# Mutating a minibinder against a Mucilaginibacter response regulator

The target is a response regulator receiver domain-containing protein from Mucilaginibacter.

Target sequence: MKKILLVDDNLDIVQIVEEVLAYEGFEVKAEMSGYGLIAIAEEYLPDLVILDYRLGDGNGGELCQQMKTCTALKHIPVIIFSAYIQPGSDLSDFGCDEVILKPFDLEVLAETVKRLLYRNAVKL

Starting binder: MAEETREILRRAERVKRARGLEAKWRIYNAGGGNPPIYLAERLDELRKMPPTPENLEEIRLIEEAIPYFRELIRKWREYKRRQ

All structures and binding changes here are computed predictions, not laboratory observations.

## Round 1: Y38→F, L43→V, I73→L

Binder Y38 rests on target P103, while L43 and I73 only graze target D12 and L106. With these mutations, the starting design is predicted to remain by far the better binder. The new residues keep the same partners, and binder N34 shifts from target P103 to L106. The contacts don't explain so large a drop.

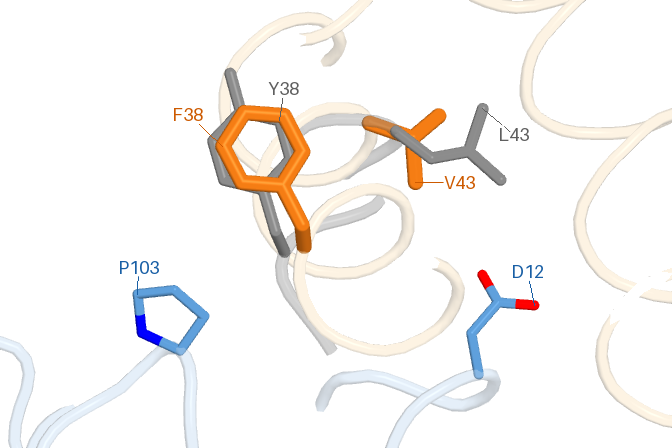
Y38→F and L43→V near target D12 and P103, with old side chains gray, new ones orange and target residues blue. These views use one predicted model apiece and draw its polar contacts as dashes; the text counts only contacts that most of the models share.

## Round 2: I37→A, A40→V, E78→D

Binder I37 sits against target I13, P103, F104 and L106. A40 touches target D12 and I13 and hydrogen-bonds through its backbone to N10, while E78 brushes target Y23. The predicted effect on binding is strongly unfavorable, and no reliable pose emerges. Alanine probably leaves a hydrophobic gap, and valine may crowd position 40.

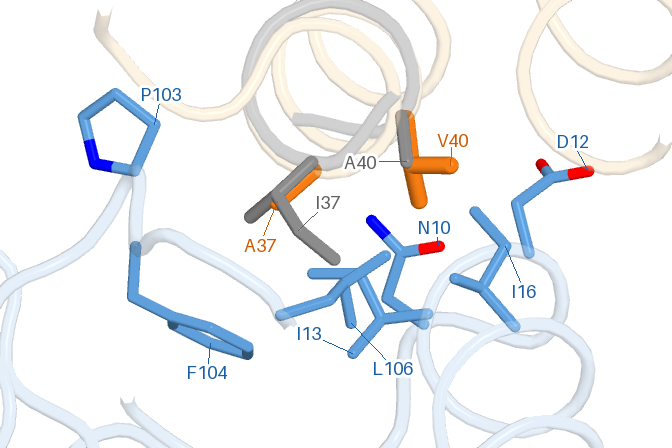
I37→A and A40→V, laid onto the earlier pose, near target N10, I13, P103, F104 and L106.

## Round 3: E41→R

Binder E41 lies against target I13 and forms a salt bridge with K102. The mutant falls far short of the current lead in predicted binding, without a dependable pose. Arginine would put a positive charge beside the target lysine, so repulsion is a likely cause.

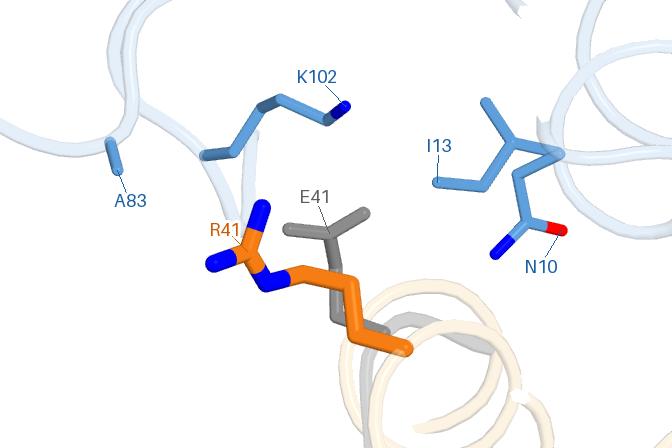
E41→R near target N10, I13 and K102.

## Round 4: Y38→F, I73→Q, R77→F

Binder Y38 touches target P103, I73 skims target L106, and R77 lies on target Y23 while pairing with E24. Predicted affinity turns out much lower. F38 keeps its contact, Q73 reaches target V20 and L106, and F77 covers target V20, Y23, L106 and E107. However, the salt bridge goes, binder N34 leaves target P103 and F104, and binder I37 leaves L106. Gains on helix 4 may come at the expense of seating helix 3.

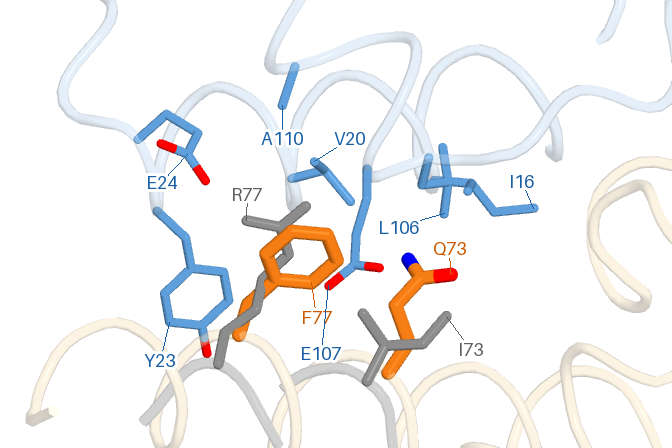
R77→F and I73→Q near target V20, Y23, E24, L106 and E107.

## Round 5: E41→Y, R77→M

Binder E41 and R77 form salt bridges with target K102 and E24, respectively. If both are replaced, the current lead is expected to be roughly matched. Y41 spreads across target I13, K102, P103 and F104, and M77 stays on target Y23, adding a backbone hydrogen bond. These gains may offset the lost charge pairs, but the mutations aren't carried forward.

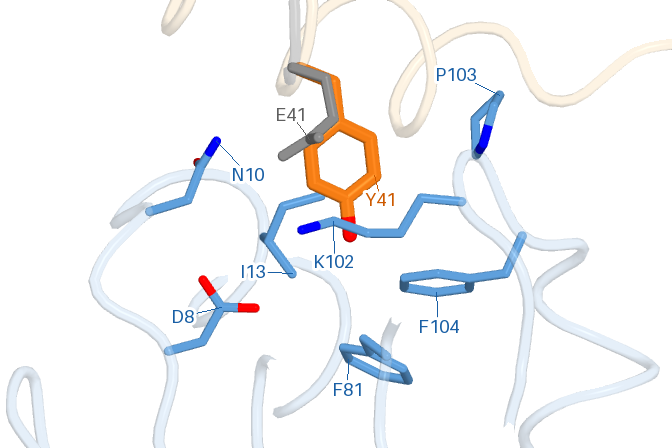
E41→Y near target I13, K102, P103 and F104.

## Round 6: E41→M

Binder E41, touching target I13 and paired with K102, again changes alone. The predicted effect is favorable, and this becomes the current lead. M41 lies against target K102 and P103. Elsewhere, binder R70 gains a hydrogen bond to target Q15, and binder R77 a salt bridge to target E107. Flexible, uncharged methionine plausibly suits the lysine's hydrocarbon stem and the proline ring, without the cost of stripping water from a carboxylate.

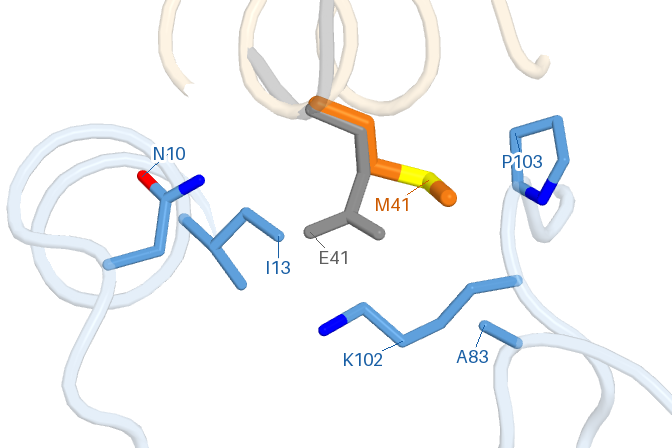
E41→M near target I13, K102 and P103.

## Round 7: G33→V, N34→Q, Y38→L

Binder G33, in a loop, makes a backbone hydrogen bond to target D105. N34 touches target P103 and F104, and Y38 touches P103. The mutant is predicted to underperform the current lead. V33 has no lasting contact, Q34 moves to target F104 and D105, and L38 stays on P103. The loop may need glycine's small size or backbone freedom, though this isn't tested alone.

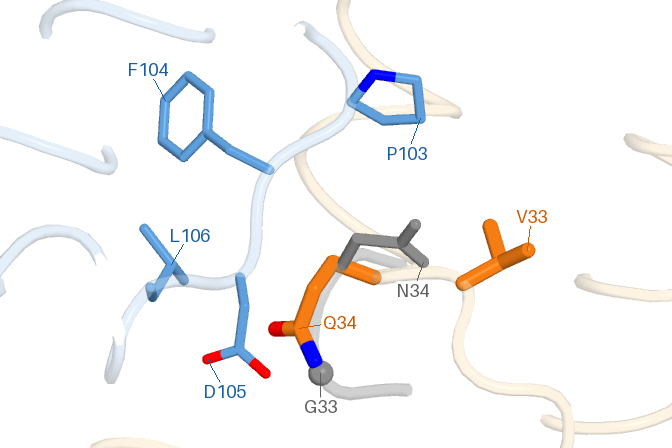
N34→Q and G33→V near target P103, F104 and D105.

## Round 8: N34→V, I73→F, R81→W

Binder N34 contacts target P103 and F104, I73 grazes target V20 and L106, and R81 hydrogen-bonds to the backbone of target Y23. Modelled affinity comes out about the same, so the current lead stays. V34 keeps its partners, F73 settles on target V20, L106 and E107, and W81 on target Y23 and E24. The added packing may merely balance lost hydrogen bonds, including binder R70's to target Q15.

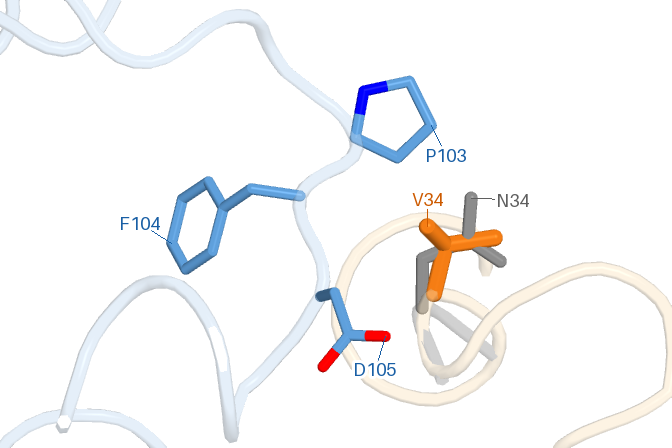
N34→V near target P103, F104 and D105.

## Round 9: G33→R, M41→E, R74→W

Binder G33 bonds to target D105, M41 rests on target K102 and P103, and R74 on target Y23. If these mutations go in, the current lead is predicted to bind far better than the result. E41 regains its salt bridge and hydrogen-bonds to target N10, and W74 stays on Y23. R33 loses the backbone bond and only skims P103. Undoing round 6 probably contributes, as may the loss of glycine.

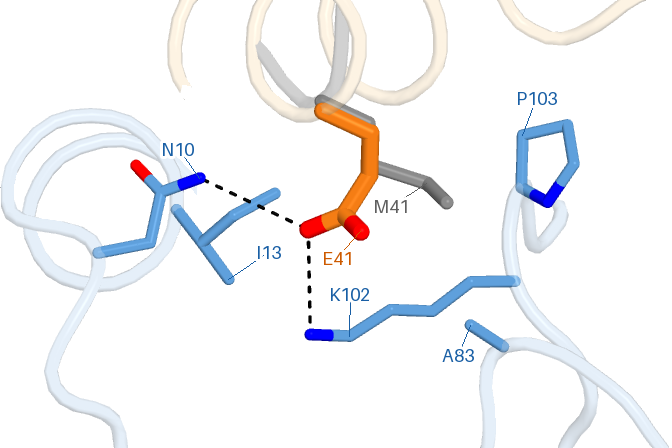
M41→E near target N10, K102 and P103.

## Round 10: Y28→M, R70→Y, R74→W

Binder Y28 brushes target L106, and R74 touches target Y23. R70 lies over target I16, hydrogen-bonds to Q15 and pairs with E19. The computed effect on binding is severely unfavorable, with no trustworthy pose. Tyrosine cannot reproduce R70's salt bridge, and removing both arginines may weaken attraction to this acidic target helix.

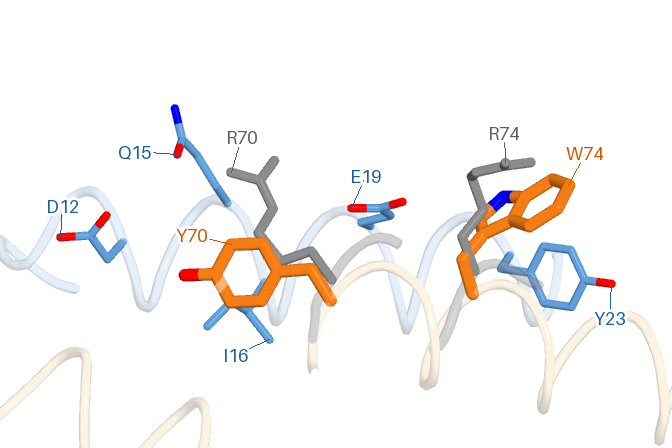
R70→Y and R74→W near target Q15, I16, E19 and Y23.

## Round 11: P36→N, A40→S, M41→D

Binder P36 lightly touches target I16 and L106, A40 sits by target N10 and D12, and M41 covers target K102 and P103. This binder is predicted to trail the current lead by a wide margin, and its placement is uncertain. All the replacements are polar, which likely suits the hydrophobic patch under helix 3 poorly.

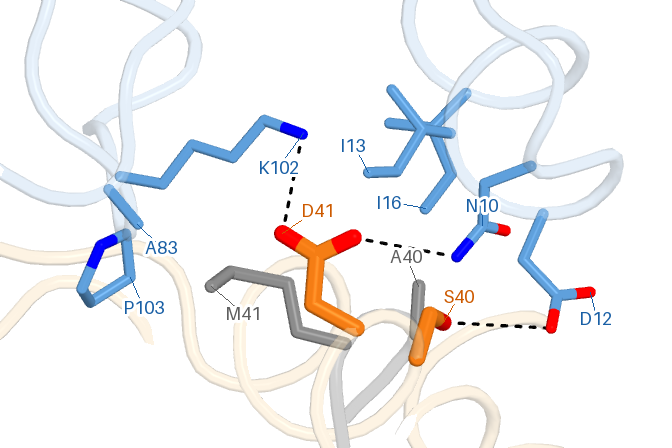
M41→D and A40→S near target N10, D12, I13, K102 and P103.

## Round 12: N34→D, I37→F, R74→L

Binder N34 meets target P103 and F104, I37 nestles among target I13, I16, P103, F104 and L106, and R74 touches target Y23. Predicted affinity ends up far lower, with no convincing pose. Phenylalanine may overfill I37's site, and D34 would bring a negative charge near target D105.

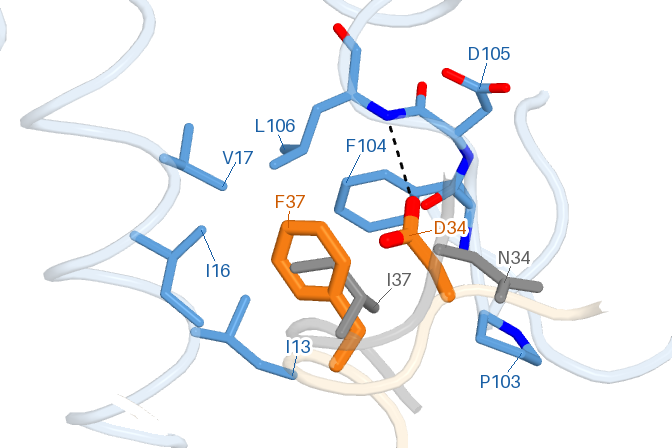
I37→F and N34→D near target I13, I16, P103, F104, D105 and L106.

## Round 13: Y38→F, R70→K

Binder Y38 touches target P103, and R70 engages target Q15, I16 and E19. With this pair, the current lead is expected to remain the better binder. F38 keeps its contact, and K70 keeps I16 and the E19 salt bridge but loses the Q15 hydrogen bond. Arginine's broader head may matter. Still, every variant carrying Y38→F is predicted to bind worse, so the missing hydroxyl is also a suspect.

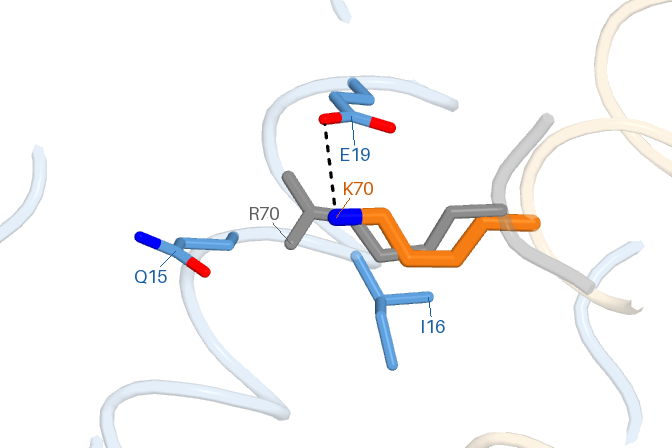
R70→K near target Q15, I16 and E19.

## Round 14: N34→R, I73→R

Binder N34 lies against target P103 and F104, while I73 only skims target V20 and L106. The predicted effect is favorable, and both mutations join the current lead. R34 keeps those contacts, reaches target D105 and hydrogen-bonds to the P103 backbone. R73 lies across V20 and L106 and forms a salt bridge with target E107. Arginine's long stem and charged tip plausibly suit hydrophobic surface bordered by acids, though neither mutation can be credited alone.

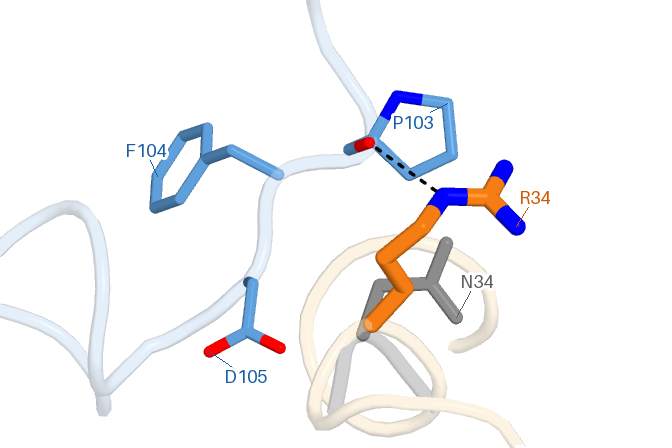
N34→R near target P103, F104 and D105.

## Round 15: A40→H, M41→W

Binder A40 fits against target D12 and I13, with its backbone bonded to N10, and M41 touches target K102 and P103. The mutant is predicted to bind far more weakly than the current lead, and no clear pose results. Adjacent bulky rings probably hold helix 3 off the surface. Since tyrosine is tolerated at 41 in round 5, crowding at 40 seems plausible.

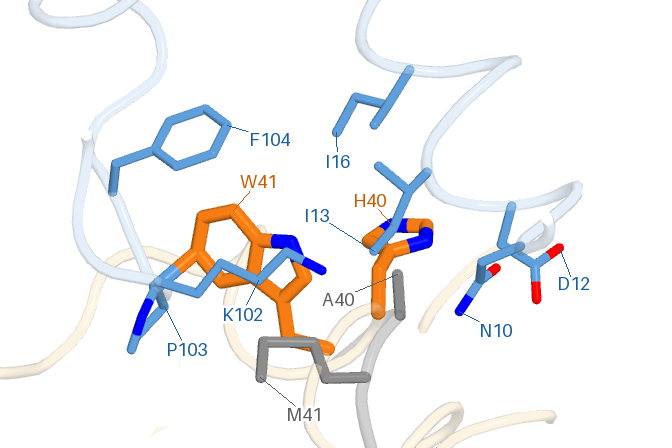
A40→H and M41→W near target N10, D12, I13, K102 and P103.

## Round 16: N29→M, P36→L, R77→Y

Binder N29 has no lasting target contact, and P36 rests on target I16 and L106. R77 touches target Y23 and pairs with E24 and E107, but sits near the like charge of target K114. Predicted affinity turns out higher, so all three mutations are kept. M29 reaches target E107, L36 keeps proline's partners, and Y77 lies on Y23. Better nonpolar packing and relief of charge repulsion may outweigh the lost salt bridges, but the contributions can't be separated.

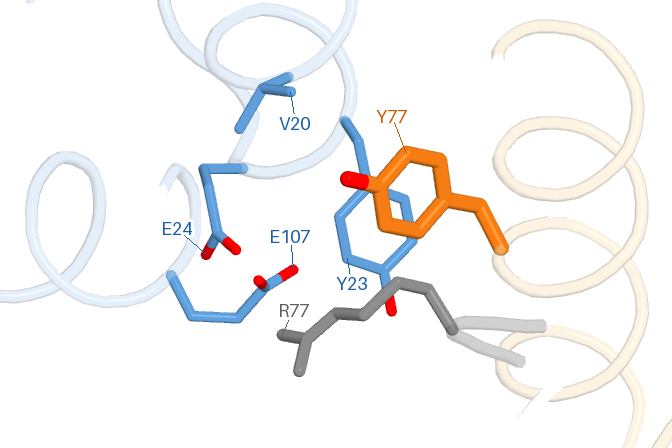
R77→Y near target V20, Y23, E24 and E107.

## What this target wants from a binder

The best design overall comes from round 16 and carries N29→M, N34→R, P36→L, E41→M, I73→R and R77→Y. It is predicted to bind far better than the start, with a confidently modelled interface.

Final binder: MAEETREILRRAERVKRARGLEAKWRIYMAGGGRPLIYLAMRLDELRKMPPTPENLEEIRLIEEAIPYFRELRRKWYEYKRRQ

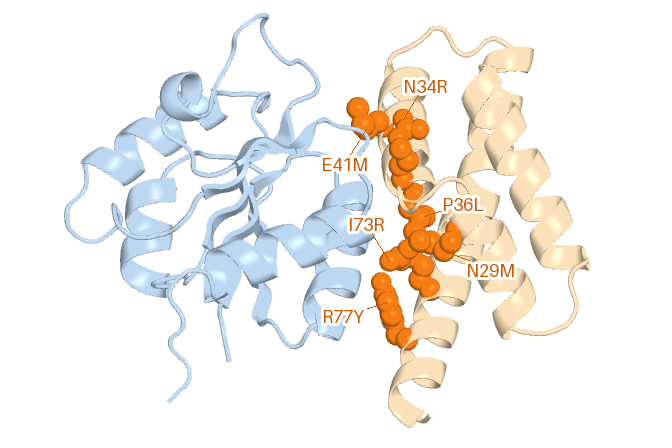
The final complex, with the target pale blue, the binder pale orange and side chains that differ from the start as orange spheres.

The predictions favor a closely fitted, largely nonpolar helix 3 over target I13, I16, P103, F104 and L106. That means leucine at binder position 36, isoleucine at 37, tyrosine at 38 and methionine at 41, the only improvement shown by a lone mutation. They also favor keeping binder G33 and A40 small, where the backbone hydrogen-bonds to target D105, L106 and N10.

Around that patch, the favored design uses arginines: binder R34 reaches the target P103 backbone, R47 pairs with target D12, R70 and R74 with E19, and R73 with E107. Binder Y77 on target Y23 and M29 on target E107 complete the edge.

The predictions disfavor a charge at binder position 41, especially a positive one facing target K102. On evidence from combined mutations only, they also argue against resizing I37, enlarging G33 or A40, replacing Y38 or R70, and making the contact face of helix 3 polar at 36, 40 and 41.